Editing a minibinder against ribosomal silencing factor RsfS

The target was RsfS from Actinomycetota, a protein that keeps the two ribosomal subunits from joining. All structures and outcomes here were computed, so words such as stronger and weaker describe predicted interfaces that no experiment has tested.

Target sequence: MTEPQSLQQSTLERSTQPVREGGGVDDPHALALAIAKVADDLKAQDIVILSVADAVGYADYFVLATGNTDRQTKAVHDNVLKTIKDDERIIPKRVEGVTEATWILMDYLDVVLHVFTPDARDFYRLDRLYGDVPRESFGTPS

Starting design: MNEPKILLAKFKLAGDKSLELFQQGKKLEIKAKLGEEILIFKFPGYRQAQTAIPAVRFNVTEFLDSEEQKEGLKKFLKVVFEEAKEVYKDQLQ

Computed backbone of the complex, before any changes:
Amino acid sequence: MTEPQSLQQSTLERSTQPVREGGGVDDPHALALAIAKVADDLKAQDIVILSVADAVGYADYFVLATGNTDRQTKAVHDNVLKTIKDDERIIPKRVEGVTEATWILMDYLDVVLHVFTPDARDFYRLDRLYGDVPRESFGTPS
Amino acid sequence: MNEPKILLAKFKLAGDKSLELFQQGKKLEIKAKLGEEILIFKFPGYRQAQTAIPAVRFNVTEFLDSEEQKEGLKKFLKVVFEEAKEVYKDQLQ
């Protein structure tokens, strides 16, 4: 029975490995869940994971989250960046929108995080645009 | 800090509707005049532009009532896509 050793070794190996940009990760859904977990820990709301591989072609998942203020969207950005680097050894290929922070995009290639203020979430309506893709809610219901 | 807005494209649609693409520095902006409604979409980066183009089509189409207007929107967004590739070409690598 080697299950405990496998789990311990996988966790330990990940935490000590070199940092790399996203792309070609073994389990993009697990990365999406890890990102969503950080956003939830910071009390971001309306967290949804959209399976977009068939809809957009450049990513497997979008993670959508809402911060009530531009300060909360920035905090989500800062903490996702730190935690995913520390735990997964992955940094984003690009980050867009941090200055105004009404819509922050963190592009991990296989997974793209979108953090909106409420007005920006309602304006772009990505939830509705991708209403037909598989989806899952994460964390506390809105 | 106000860099000038530069008009990159303008499409007039039937029904007193129009679509404009502006550049201001490294930012793109779409202004859609749809009768009394005005929608403004801003994107400061390549991936946001990629995401925004389908969102613009989705949100603007509900204000269009003819196939000619929808075809005009489709042509306009093709121009937006090509301009975004040029404006953000240093981000495509």

The 93-residue binder laid its first helix across the target's sheet and a neighbouring helical stretch. At the head of that helix, binder Tyr46, Arg47 and Gln48 made backbone hydrogen bonds to target Glu96, and Arg47 formed a salt bridge with target Asp107. Further along, binder Thr51 rested on target Trp103, His114 and Leu126, and binder Phe58 on target Arg128 and Leu129. From the binder's fourth strand, Phe41 leaned on target Phe123 and Tyr124. Each round edited the best design so far, the incumbent, and was compared with it.

Round 1. Changing binder Ile38 to Thr left predicted binding about the same. Neither residue at this fourth-strand position made lasting contact with the target, which probably explains the tolerance for a more polar side chain. Binder Phe41 lost its contact with target Tyr124 at no evident cost. The starting design remained the incumbent.

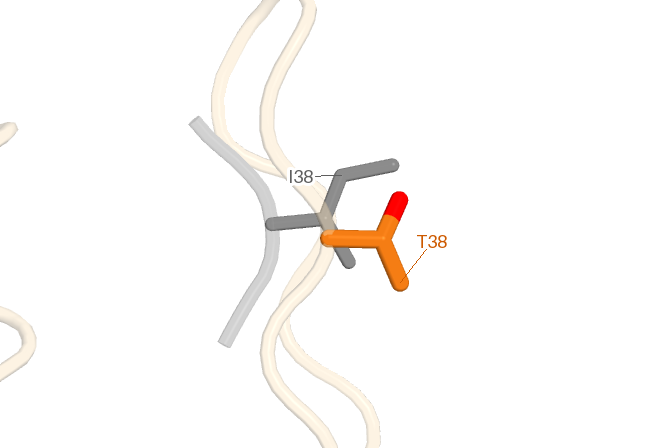
Binder Ile38 to Thr, with the old side chain gray and the new one orange; target residues, blue in the close-ups, are too distant to be drawn here. Dashes in these pictures mark polar contacts in a single prediction; only those that persist from model to model count as bonds in the text.

Round 2. With binder Thr51 to Ile, the design was expected to bind about as well as the incumbent. Threonine had hydrogen bonded to target Tyr58 and touched Trp103, His114 and Leu126. Isoleucine, similarly branched but lacking a hydroxyl, kept Trp103 and Leu126 and reached target Phe62 instead of the other two. Nonpolar packing may have offset the lost bond. The edit was not kept.

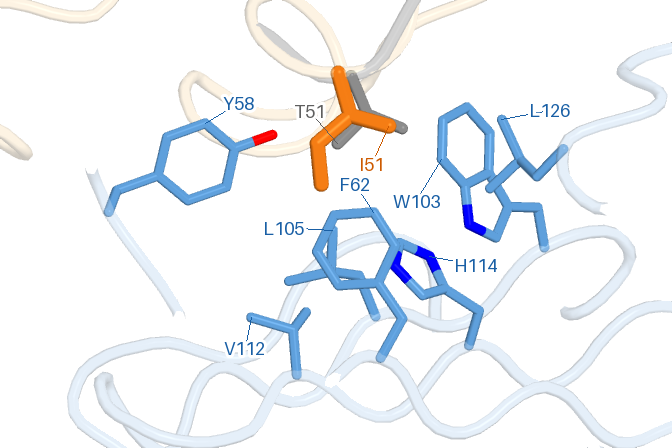
Binder Thr51 to Ile, among target Tyr58, Phe62, Trp103, His114 and Leu126.

Round 3. Binder Leu39 to Val and Gln48 to Ser together gave a comparable predicted binder. On the fourth strand, valine settled against target Phe123, which leucine had only grazed. The short serine gave up glutamine's reach to target Leu105 and the Trp103 backbone, but still touched Trp103, kept the backbone bond to target Glu96 and added another hydrogen bond to it. Gains and losses may have cancelled, and the incumbent stood.

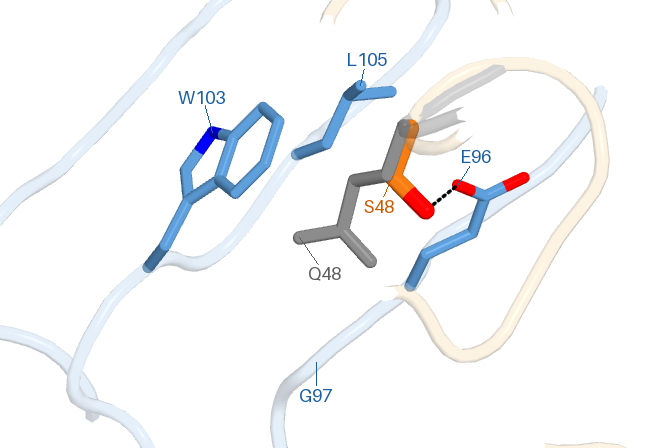
Binder Gln48 to Ser, beside target Glu96, Trp103 and Leu105.

Round 4. Binder Gln48 to Tyr made little difference to expected binding. The ring covered target Glu96, Trp103 and Leu105 as glutamine had, without the hydrogen bond to the Trp103 backbone. Glutamine, serine and tyrosine all preserved the backbone bond to Glu96, suggesting that the main chain mattered more here than the side chain. Gln48 stayed.

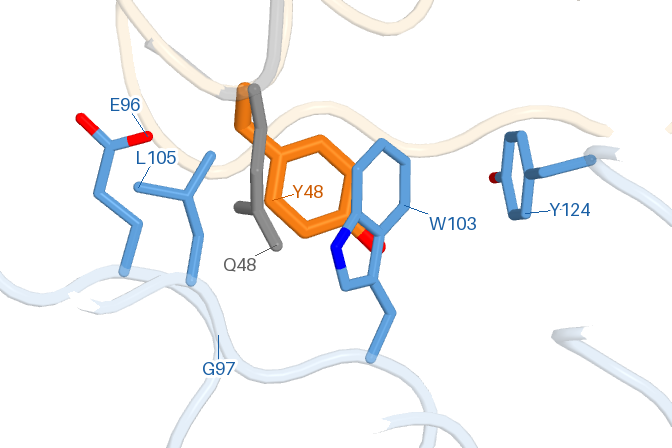
Binder Gln48 to Tyr, with target Glu96, Trp103 and Leu105.

Round 5. The pairing of binder Asn59 to Tyr and Gln91 to Asp produced a poorer predicted binder. Tyrosine kept asparagine's hydrogen bond to target Arg125, packed against Arg125 and Phe123, and bonded to the Phe123 backbone. Asp91, in the second helix, retained the backbone bond to target Arg94. Elsewhere, binder Glu62 lost its salt bridge to Arg125 and binder Phe41 slipped off target Tyr124. Those losses may have outweighed the gains, but neither edit could be blamed individually. Both were dropped.

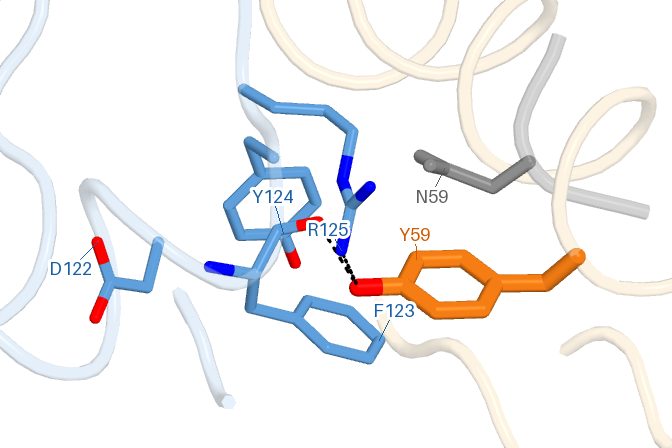
Binder Asn59 to Tyr, near target Phe123, Tyr124 and Arg125.

Round 6. After binder Lys12 to Thr and Asn59 to Gln, the design was expected to be a stronger binder. Position 12, on the first strand, had no stable target contact in either form. Glutamine, one methylene longer than asparagine, traded the hydrogen bond to target Arg125 for one to the Phe123 backbone while lying against Arg125. That reach may have helped, although tyrosine had made the same bond in a poorer predicted binder, and an indirect effect of Thr12 could not be excluded. Both edits entered the incumbent.

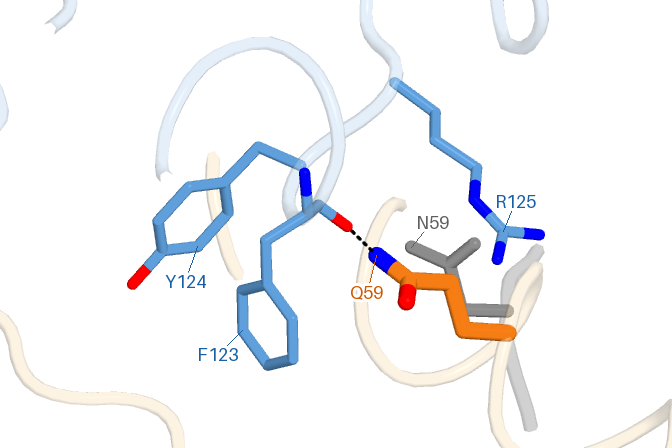
Binder Asn59 to Gln, near target Phe123, Tyr124 and Arg125.

Round 7. Predicted binding hardly moved with binder Glu36 to Asp. This loop residue kept its negative charge and stayed clear of the target, so shortening it presumably mattered little. The edit was set aside.

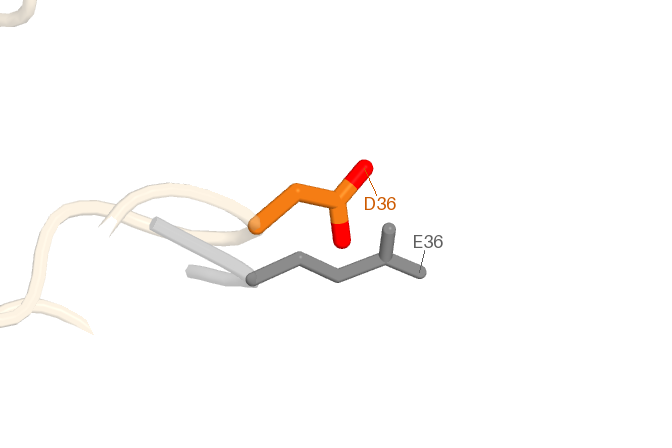
Binder Glu36 to Asp, with no target residue near enough to be drawn.

Round 8. Binder Phe41 to Met yielded a far poorer predicted binder. Phenylalanine had lain against both target Phe123 and Tyr124, whereas methionine touched only Phe123. The salt bridge from binder Lys27 to target Glu100 also disappeared. Since the Tyr124 contact had lapsed harmlessly in round 1, the cause was probably broader: a rigid ring may have braced this aromatic patch in a way that a flexible chain could not. Phe41 was retained.

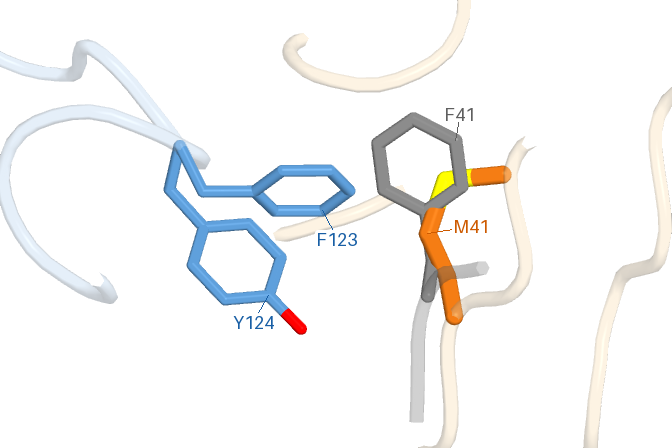
Binder Phe41 to Met, against target Phe123 and Tyr124.

Round 9. With binder Pro54 to Ala, the design was expected to be a much stronger binder. Both residues packed against target Leu129, and binder Glu62 even lost its salt bridge to target Arg125, so the contacts did not explain the gain. Backbone chemistry offered a likely reason. Proline lacks the amide hydrogen needed within a helix, while alanine favors helices and may have steadied the one carrying most of the interface. This became the incumbent.

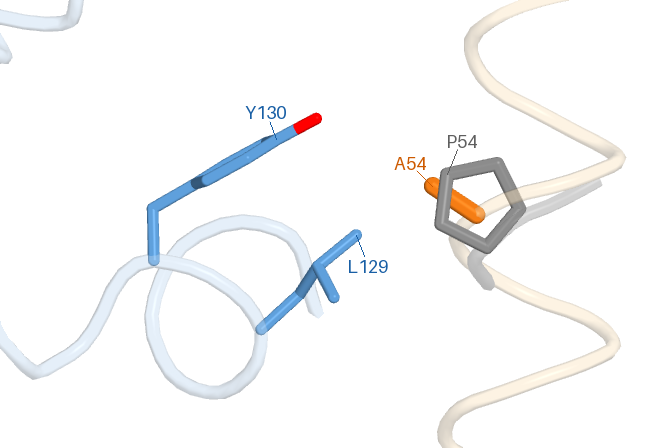
Binder Pro54 to Ala, beside target Leu129 and Tyr130.

Round 10. Combining binder Lys42 to Ser with Phe58 to Glu gave neither a better nor a poorer predicted binder. Serine kept the fourth strand's backbone hydrogen bond to target Tyr124, which needs no particular side chain. Glutamate still touched target Leu129 but lost the ring's packing on Arg128. Binder Glu62 gained a salt bridge to Arg128, perhaps in compensation. Neither edit was carried forward.

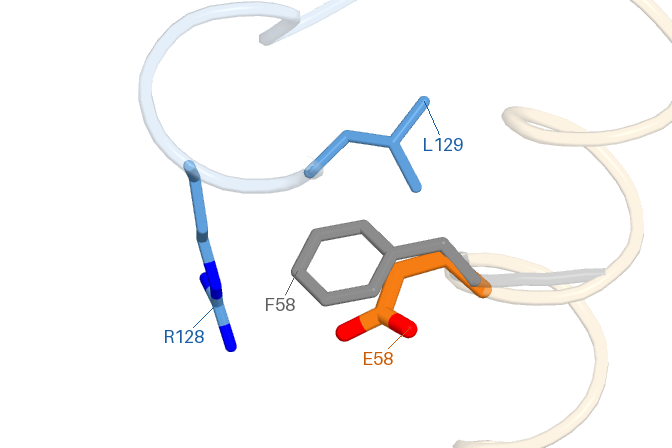
Binder Phe58 to Glu, next to target Arg128 and Leu129.

Round 11. Binder Arg47 to Ile and Gln48 to Asn made a far poorer predicted binder. The complex could no longer be modelled reliably, so its contacts were unknown. Arginine had stretched over target Tyr58 and Leu105 and paired with Asp107, a charge pairing that isoleucine cannot make. Given the earlier tolerance at position 48, losing arginine was the likelier cause, though it was not isolated. The incumbent held.

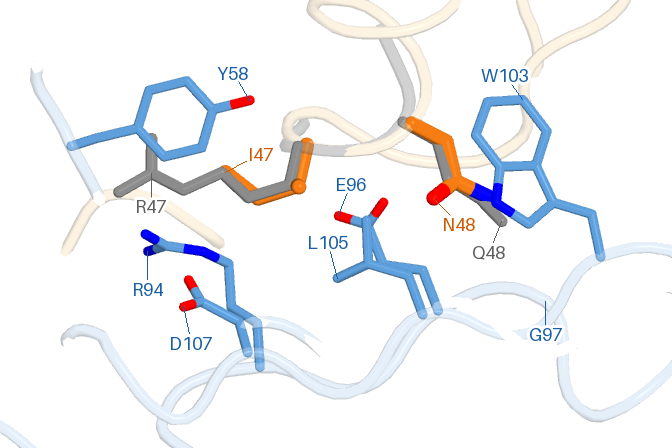
Binder Arg47 to Ile and Gln48 to Asn, with target Tyr58, Glu96, Trp103, Leu105 and Asp107.

Round 12. A much weaker binder was expected from Thr51 to Met together with Ala55 to Leu. No trustworthy binding arrangement emerged. In the incumbent, these binder residues sat one helical turn apart, Thr51 against target Trp103, His114 and Leu126, and Ala55 against target Tyr124. Isoleucine had fitted at 51, but the longer methionine, the bulkier leucine or both may have propped the helix away from the target. Both were rejected.

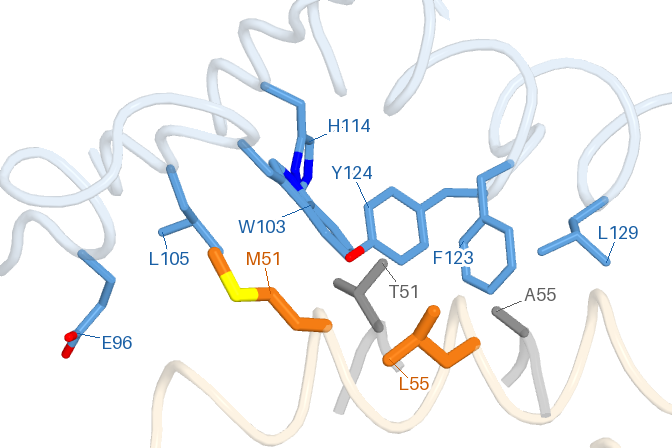
Binder Thr51 to Met and Ala55 to Leu, among target Trp103, His114, Tyr124 and Leu129.

Round 13. Binder Gly45 to Ala gave a far poorer predicted binder. In the loop just before the first helix, glycine had only brushed target Glu96. Alanine pressed against it, and binder Arg47 lost its packing on target Asp107. The added methyl may have crowded Glu96 or disfavored a backbone turn that glycine adopts easily. Gly45 stayed.

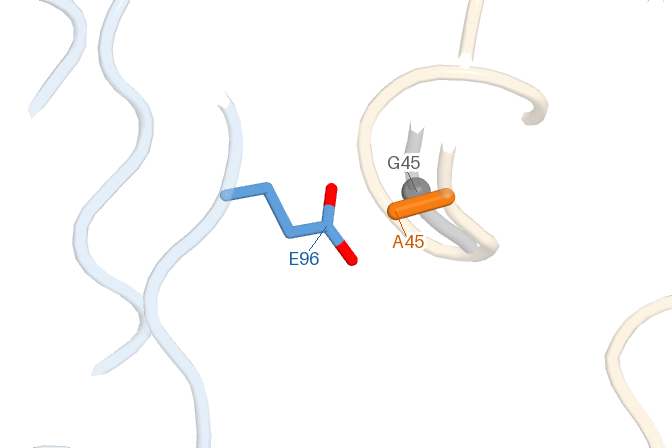
Binder Gly45 to Ala, beside target Glu96.

Round 14. The design carrying binder Ala54 to Met and Phe58 to Tyr was expected to be a weaker binder. Both positions still touched target Leu129, and tyrosine replaced packing on target Arg128 with a hydrogen bond to it. One turn back, binder Thr51 lost contact with target His114. The larger methionine may have shifted the helix, but this round could not separate the two edits. Neither was kept.

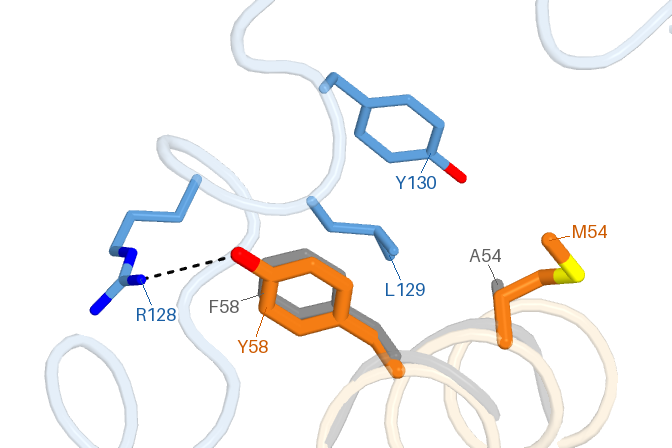
Binder Ala54 to Met and Phe58 to Tyr, near target Arg128, Leu129 and Tyr130.

Round 15. Binder Arg47 to Lys with Gln91 to Tyr resulted in a much poorer predicted binder. Lysine kept the backbone bond to target Glu96 and touched Leu105, but lost the Asp107 salt bridge and the packing on target Tyr58, while remaining near the like-charged target Arg94. Tyr91 only skimmed Arg94 and lost the backbone bond to it. Positive charge alone seemed a poor substitute for arginine's broad, flat tip, though Tyr91 may have shared the blame. The incumbent was unchanged.

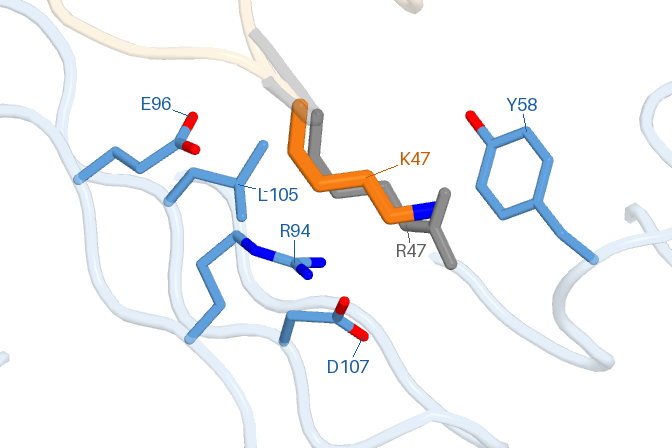
Binder Arg47 to Lys, with target Tyr58, Arg94, Glu96, Leu105 and Asp107.

Round 16. Binder Pro44 to Val gave a better predicted binder. Proline had lightly touched target Gly97, and valine lightly touched both Gly97 and Glu96, a change too small to explain much. Removing proline's ring constraint may have let the loop lead more comfortably into the first helix. Val44 joined the incumbent.

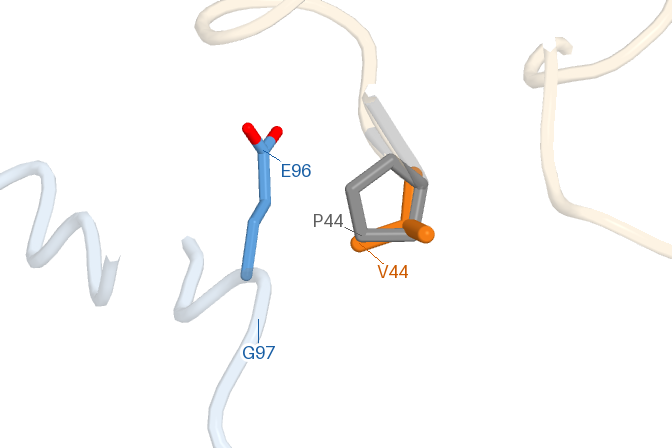
Binder Pro44 to Val, near target Glu96 and Gly97.

Round 17. Expected binding was essentially unchanged by binder Gln93 to Ala. This last residue of the chain had rested against target Lys93, which alanine scarcely reached. Chain ends are often mobile, so the contact probably contributed little. The edit was not adopted.

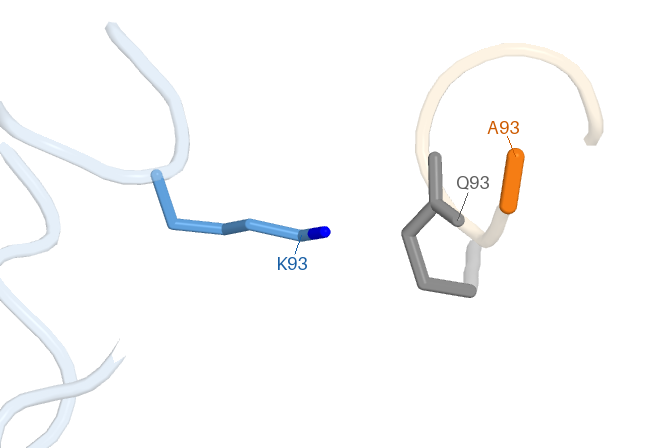
Binder Gln93 to Ala, beside target Lys93.

Round 18. On its own, binder Phe58 to Tyr gave a similar predicted binder. Either ring packed on target Arg128 and Leu129, with no apparent gain from the hydroxyl. This pointed to Met54 as the likelier problem in round 14, although the incumbent had since acquired Val44. Phe58 remained.

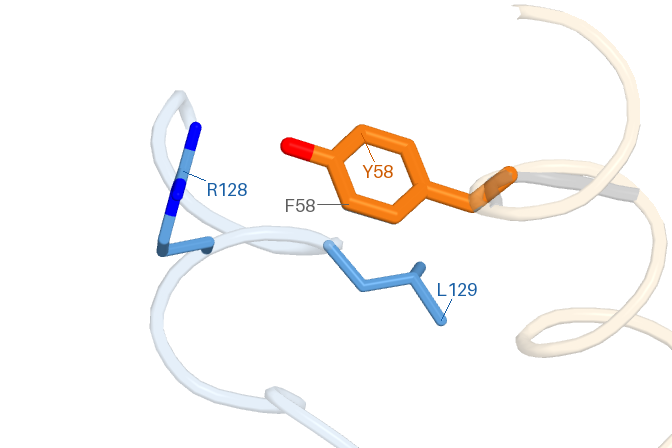
Binder Phe58 to Tyr, against target Arg128 and Leu129.

The best design overall was the incumbent from round 16, carrying Lys12 to Thr, Pro44 to Val, Pro54 to Ala and Asn59 to Gln. It was expected to be a far stronger binder than the starting design, and its interface was modelled with confidence.

Final design: MNEPKILLAKFTLAGDKSLELFQQGKKLEIKAKLGEEILIFKFVGYRQAQTAIAAVRFQVTEFLDSEEQKEGLKKFLKVVFEEAKEVYKDQLQ

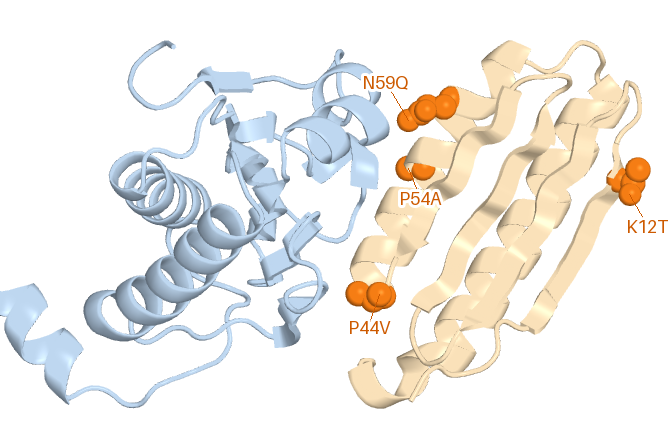
The whole final complex, with the target pale blue, the binder pale orange and the side chains that differ from the start as orange spheres.

Against this target, the predictions favored a helix anchored by backbone hydrogen bonds from binder positions 46 to 48 to target Glu96, with arginine at 47 reaching target Asp107 and Tyr58. They favored glycine at binder position 45, valine over proline at 44, and an aromatic ring at 41 against target Phe123 and Tyr124. Along the helix they favored compact side chains: threonine or isoleucine at 51 against target Trp103 and Leu126, and alanine at 54 and 55 against target Leu129 and Tyr124. Glutamine at 59, bonded to the target's Phe123 backbone, was favored too, though only tested alongside Thr12. Binder positions 48 and 58 accepted varied side chains. The features to avoid, on these predictions, were proline within the helix, even a methyl at 45 and methionine in place of the ring at 41. Paired edits also cautioned against replacing Arg47 or adding long, bulky side chains where the helix lay closest to the target.